# Mutations in a nanobody against an archaeal DUF2203 protein

The starting design was a nanobody (VHH) modelled against a helical face of an archaeal DUF2203 family protein, which it met mainly through CDR2 and CDR3. All structures and effects on binding described here were computed, not measured.

Target: MSDTSEVPIYSGRPMSITDLLNHETAISEIPSGAKIVTIEEARMGLKEASRCLVELQAISDISGDLTEELDIILESYDSKHDHVTEIADYLASMIQSWHSVVKRLESTGARMACLELGRLEWYGVVDEKVVQYSWCIGEEDIEWYHELNSSFLSRKPLIEA

Starting nanobody: EVQLVESGGGLVQPGGSLRLSCAASGRTDDIYFMAWFRQAPGQEREFVAGILASGTFTLYADSVRGRFTNSRDNSKNTLYLQMNSLRAEDTAVYYCAAAAPGGTRGRRPYLSAQYWGQGTLVTVSS

The predicted pose of the binder on its target:
């Protein structure tokens, strides 16, 4: 369907760019064009989504180390020093890797709710209401959700069947 | 639990090439970063090259950049280090290392790897 201007598409469309950096926040409405998934679709994509999340954490950690090293070097050298250029090239490459991994994460329907704490969310439906399924590193499967106007700390268990 | 086994070390002349392999087994699905380290006699273990599990980003030590190529075959859970233009100072025991969740997550994952192989000796001698 090429005409999507007036009707939301509940087919797992990617999160907005802003939502990729989302934190523990309540939202009253989902972004236009956001993908709604079933719990089964979210669970099927969880393994890939969790791999992406851990890779994003690694990219974030490495970039932090390189930025700190760059700051130290710039106190001692000018910006033309070969080591400065090397670090800048690595950081540029990491931006490309970041976008590649985020694209993979988005293909699962997942949103990165909190990078540092390792939290993922999906828009879904429970009791005919749009909600967010919630998962955190260390959890075996997706077993929780929260209403759009609440957050991770107010998660409720999914009651199935 | 991850087990790492290196192979491919040996004696080679300066300017020569070697390809190291690291076979990973066990709970490898959680590995997010793999790396090569080396240790010459009397020296501290030093980082050589690292790679994200996806293969989308590779990091090299200054001393080997342009000469060594790190790569990963996820279908075989195998990490490779292609070493070209070898020099006497590349002589060392080369170790494979892996980082997974549940260990200490630091600012430098390549310094915090929890799993290590036994090492494979590379000798570069004329």
């Amino acid at each position: 369907m090429s005409d999507t201007s007036e009707v939301p598409i509940y087919s797992g469309r990617p999160m907005s760019i802003t939502d990729l950096l989302n934190h523990e926040t309540a939202i009253s409405e989902i972004p236009s064009g956001a993908k709604i998934v079933t719990i089964e679709e979210a669970r099927m994509g969880l393994k890939e989504a969790s791999r992406c999340l851990v890779e994003l954490q690694a990219i974030s950690d490495i970039s932090g180390d390189l930025t700190e090293e760059l700051d130290i070097i710039l106190e001692s050298y000018d910006s033309k020093h070969d080591h400065v250029t090397e670090i800048a090239d690595y950081l540029a490459s990491m931006i490309q890797s970041w976008h590649s991994v985020v694209k993979r994460l988005e293909s699962t329907g997942a949103r990165m709710a909190c990078l540092e704490l390792g939290r993922l969310e999906w828009y879904g439906v429970v009791d005919e209401k749009v909600v967010q399924y919630s998962w955190c590193i260390g959890e075996e499967d997706i077993e929780w959700y929260h209403e759009l106007n609440s957050s991770f700390l107010s998660r409720k268990p999914l009651i199935e069947a | 639990e991850v087990q790492l086994v290196e192979s491919g070390g040996g004696l080679v002349q300066p300017g020569g090439s070697l390809r190291l392999s690291c076979a990973a087994s066990g709970r490898t699905d959680d590995i997010y970063f793999m790396a090569w380290f080396r240790q010459a006699p009397g020296q501290e273990r030093e980082f050589v090259a690292g790679i994200l599990a996806s293969g989308t980003f590779t990091l090299y030590a200054d001393s080997v950049r342009g000469r060594f190529t790190n790569s990963r075959d996820n279908s075989k859970n195998t990490l490779y280090l292609q070493m070209n233009s070898l020099r006497a100072e590349d002589t060392a025991v080369y170790y494979c290392a892996a980082a997974a969740p549940g260990g200490t997550r630091g600012r430098r994952p390549y310094l915090s790897a929890q799993y290590w192989g036994q090492g494979t000796l590379v000798t570069v001698s004329s």

Numbering is sequential along each chain and follows no antibody scheme. In CDR1, D29 paired with target K47, and Y32 rested on target V54 and A58. CDR2 placed L52 against target I59, and F57 and L59 against target Y90. In CDR3, R105, R107 and R108 formed salt bridges with target D61, D65 and E68, respectively. Each candidate was made from, and compared with, the best design so far, called the template.

1. F57S/R107K changed a ring lying against target Y90, S93 and M94, and the arginine paired with target E68. The candidate was predicted to destabilize the complex and had no reliable pose. Serine probably could not cover the ring's largely hydrophobic site, though neither mutation was tested alone.

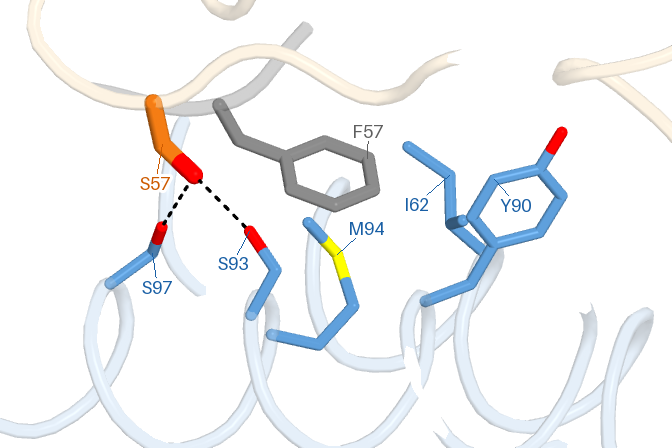
F57S near target Y90, S93 and M94, with the old side chain gray, the new one orange and target residues blue. These views use one predicted model apiece and draw its polar contacts as dashes; the text goes by what most predictions agree on, which may be fewer bonds.

2. L59M/G106A altered a leucine touching target Y90 and a glycine grazing target D61. Predicted to stabilize the complex, this candidate became the template. Both positions kept their contacts, and binder T56 now also rested against target S97. These small differences did not clearly explain the gain.

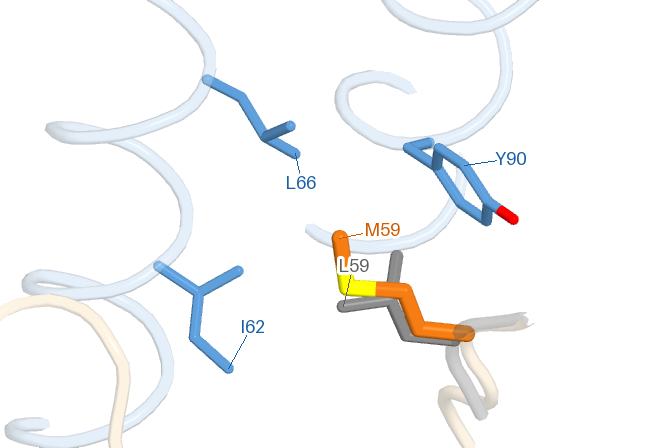
L59M beside target I62, L66 and Y90.

3. S54V/R107P replaced a serine hydrogen-bonded to target E55 and an arginine engaging target D61, G64 and E68. The pair was predicted to destabilize the complex strongly, and no dependable pose emerged. Proline may have cost CDR3 a salt bridge and distorted the loop, but its effect could not be separated from valine's.

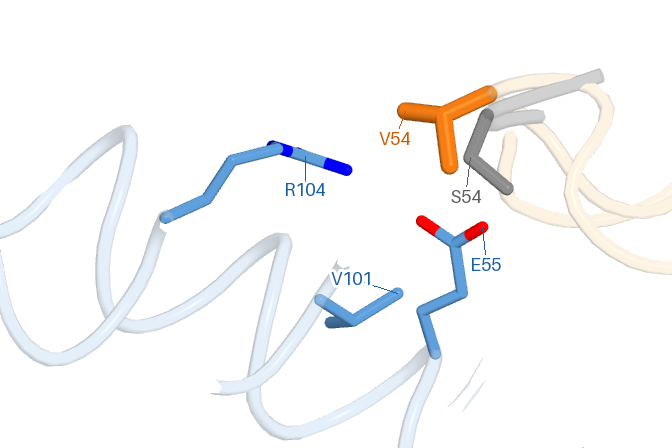
S54V laid onto the template's pose, near target E55, V101 and R104.

4. M59L/R108N reverted the methionine on target Y90 and replaced the arginine paired with target D65. Marked destabilization was predicted, with the nanobody's placement uncertain. The reversion undid part of candidate 2, and asparagine was probably too short and polar to replace arginine's contacts.

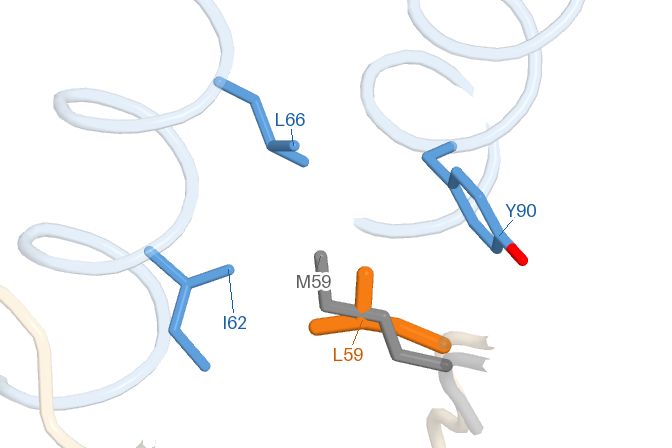
M59L beside target I62, L66 and Y90.

5. T56S/R107I changed a threonine that touched and hydrogen-bonded to target S97, and the arginine reaching target D61, G64 and E68. This was predicted to destabilize the complex. Binder S56 kept only the backbone hydrogen bond, while I107 merely brushed target D61. Lost contacts at either site could account for the result.

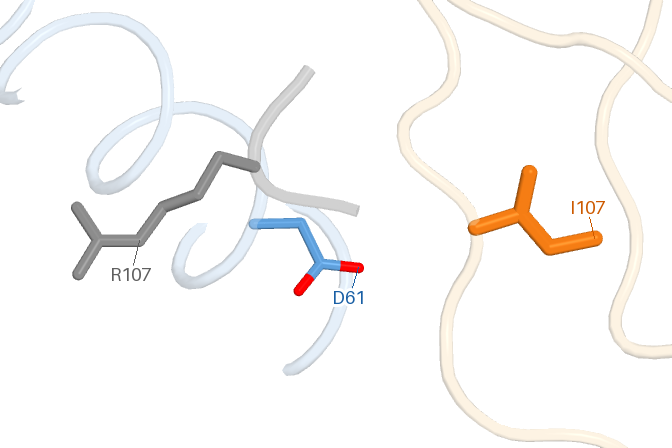
R107I near target D61, with the template laid onto the new pose.

6. F57Y/R108T added a hydroxyl to the ring contacting target I62, Y90 and M94, and replaced the arginine on target D65. The prediction was a much less stable complex, without a trustworthy pose. The hydroxyl may have suited its nonpolar surroundings poorly, and threonine lacked arginine's reach and charge.

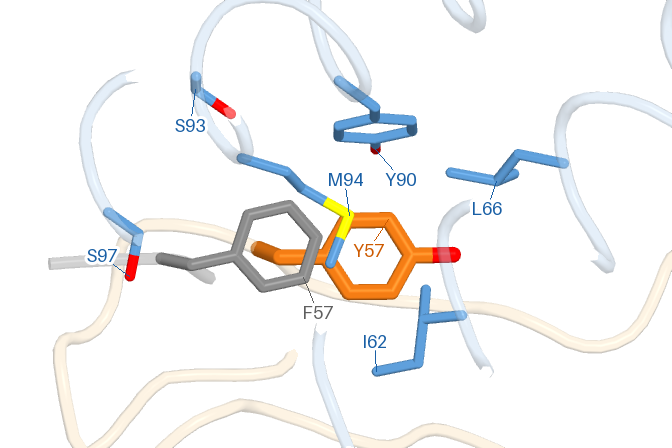
F57Y among target I62, L66, Y90 and M94.

7. A106P/R108Y exchanged an alanine grazing target D61 and the arginine salt-bridged to target D65. The candidate was predicted to stabilize the complex greatly and became the template. Binder Y108 lay against target D65, L66 and E69, with a backbone hydrogen bond to D65, while P106 only skimmed target D61 and I62. Binder R107 took over the D65 salt bridge, and M59 and L111 reached target L66 and I62, respectively. The broad ring probably covered the helix better, though proline may also have helped by stiffening the loop.

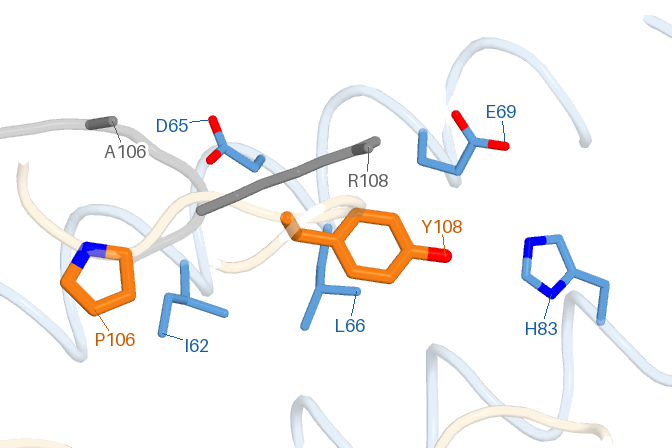
R108Y and A106P near target I62, D65, L66 and E69, with the previous template laid onto the new pose.

8. S54V/F57L changed the serine bonded to target E55 and the ring on target Y90, S93 and M94. A large loss of stability was predicted. Binder V54 touched target E55 without hydrogen bonding, L57 retained only target M94, and T56 lost a hydrogen bond to target S97. CDR2 appeared to have loosened at several points together.

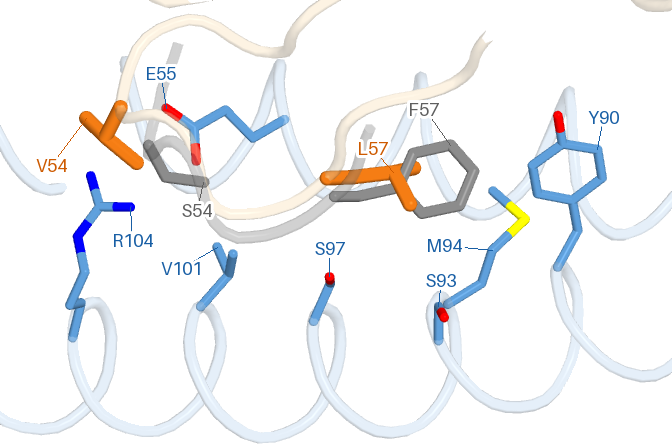
F57L and S54V with target E55, Y90, M94 and V101.

9. G55S/Y108N altered a glycine with no steady target contact and the tyrosine spanning target D65, L66 and E69. The mutations were predicted to destabilize the complex severely. No reliable pose remained, and losing the ring's packing was a plausible cause.

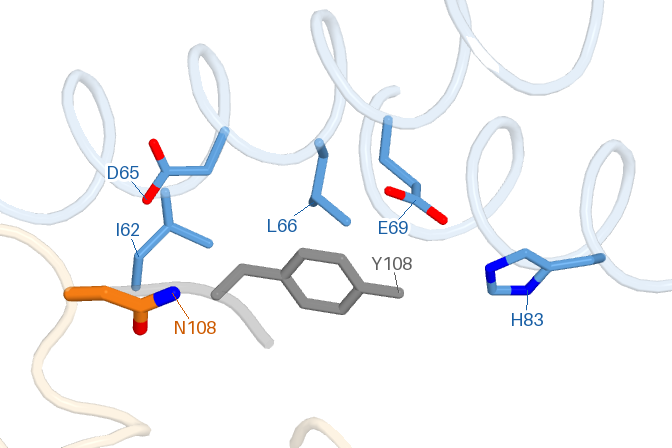
Y108N laid onto the template's pose, beside target D65, L66 and E69.

10. I31L/Y108N changed a CDR1 isoleucine without a persistent target partner, along with the tyrosine on target D65, L66 and E69. Strong destabilization was again predicted, with no settled pose. The recurrence pointed toward Y108N without isolating it.

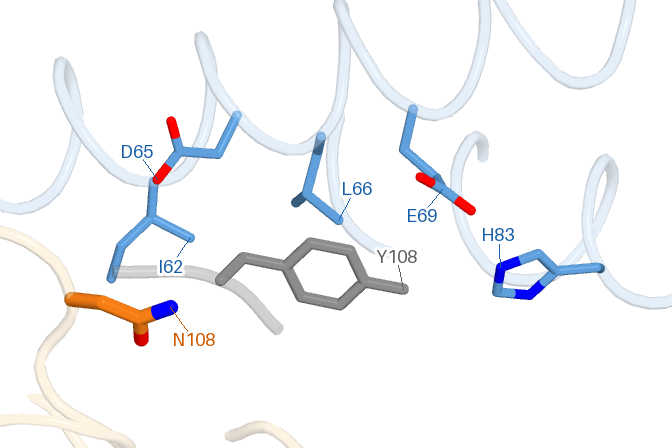
Y108N overlaid on the template's pose, near target I62, D65, L66 and E69.

11. S54V/G55S replaced the serine hydrogen-bonded to target E55 and the adjacent glycine, which had no steady contact. Together they were predicted to stabilize the complex, and both entered the template. Binder V54 nestled against target R51, E55, V101 and R104, keeping a backbone bond to E55. Binder S55 hydrogen-bonded to E55 and touched target S97. Binder L52 and A53 also gained contacts with E55, although T56 lost a hydrogen bond to S97. The new serine probably replaced the hydroxyl that valine removed, a compensation absent from candidates 3 and 8.

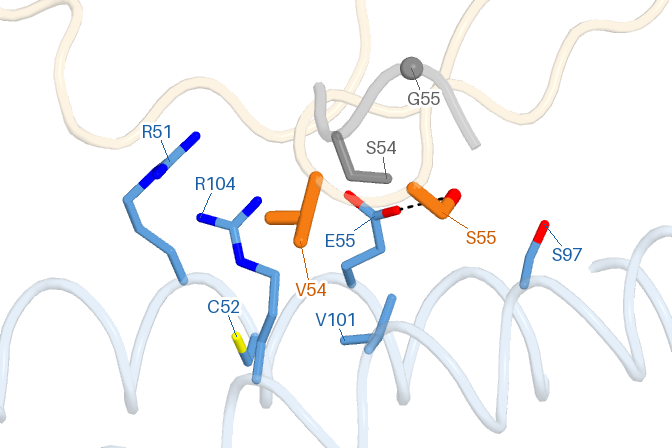
S54V and G55S among target R51, E55, S97, V101 and R104.

12. P101V/G103K changed a proline resting on target V54 and a glycine without lasting target contact. This was predicted to destabilize the complex substantially. Binder V101 kept the contact and K103 found no steady partner. Despite some gains elsewhere, binder R107 lost its salt bridge to target D65, Y108 lost its bond to D65 and its contact with L66, and binder R72 approached the like-charged target R51. The mutations may have reshaped CDR3.

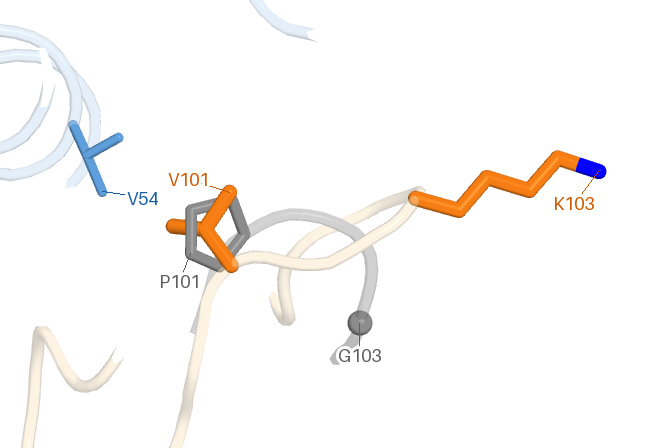
P101V and G103K with target V54.

13. G103K/Y108N combined a lysine at that noncontacting glycine with replacement of the tyrosine on target D65, L66 and E69. The complex was predicted to be far less stable, and its pose was uncertain. Lost aromatic packing, reduced loop flexibility or both may have contributed.

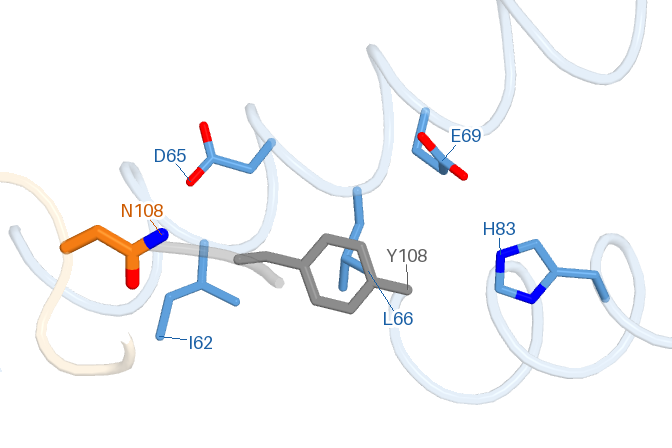
Y108N placed on the template's pose, alongside target D65, L66 and E69.

14. F57L/P101V replaced the ring on target Y90, S93 and M94 and the proline on target V54. The pair was predicted to destabilize the complex. Binder L57 touched target S93, M94 and S97 but missed Y90, while V101 reached target S50, R51 and V54. Losing that Y90 contact, or bringing binder R72 near target R51, may have outweighed the added packing.

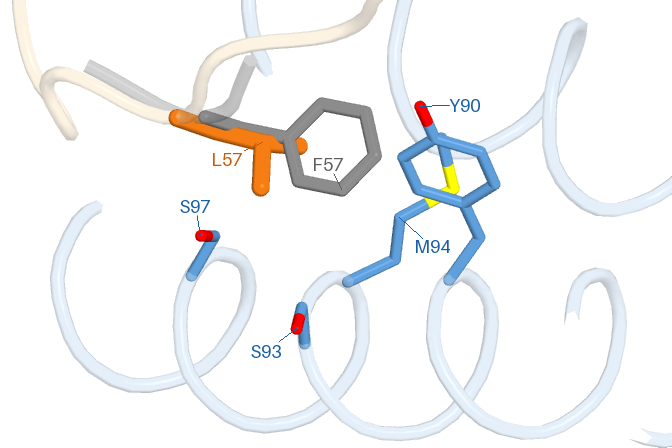
F57L beside target Y90, S93, M94 and S97.

15. L52A/G103K changed a leucine against target E55 and I59, plus the noncontacting CDR3 glycine. Pronounced destabilization was predicted, with no dependable pose. Alanine may have left a gap beneath CDR2, although G103K could also have been responsible.

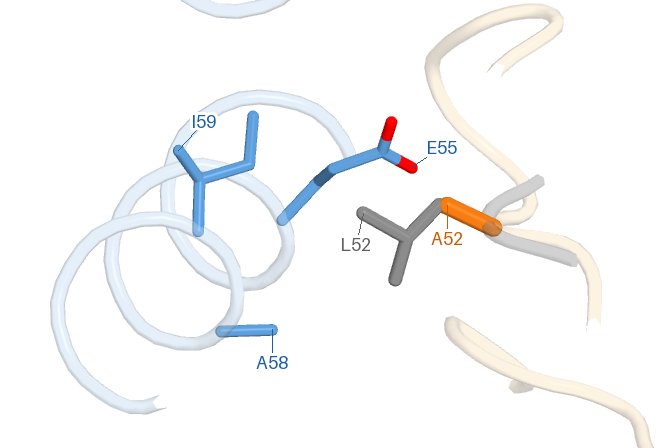
L52A laid onto the template's pose, near target E55, A58 and I59.

The best design was candidate 11, carrying S54V/G55S/L59M/G106P/R108Y relative to the start. It was predicted to form a far more stable complex than the starting nanobody, with a confidently modelled interface.

Final nanobody: EVQLVESGGGLVQPGGSLRLSCAASGRTDDIYFMAWFRQAPGQEREFVAGILAVSTFTMYADSVRGRFTNSRDNSKNTLYLQMNSLRAEDTAVYYCAAAAPGGTRPRYPYLSAQYWGQGTLVTVSS

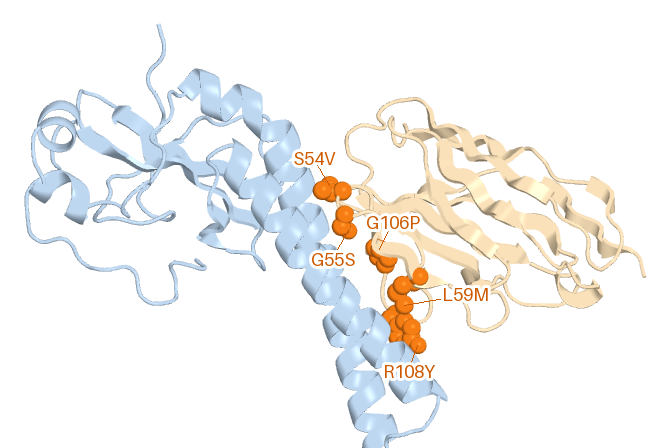
The final complex, with the target pale blue, the nanobody pale orange and side chains that differ from the start as orange spheres.

Against this target, the predictions favored two aromatic anchors: binder F57 on target Y90, S93 and M94, and binder Y108 on target D65, L66 and E69. Nonpolar side chains at binder 52, 54, 59 and 111 supported them, with valine at 54 favored only alongside a serine at 55 that hydrogen-bonded to target E55. Arginines at binder 105 and 107 complemented target D61 and D65, and the best CDR3 held prolines at 101 and 106. The predictions disfavored candidates with short polar residues at 108, replacements for F57 or R107, alanine at 52, valine at 101 or lysine at 103. Because mutations always came in pairs, these preferences for single positions remained inferences.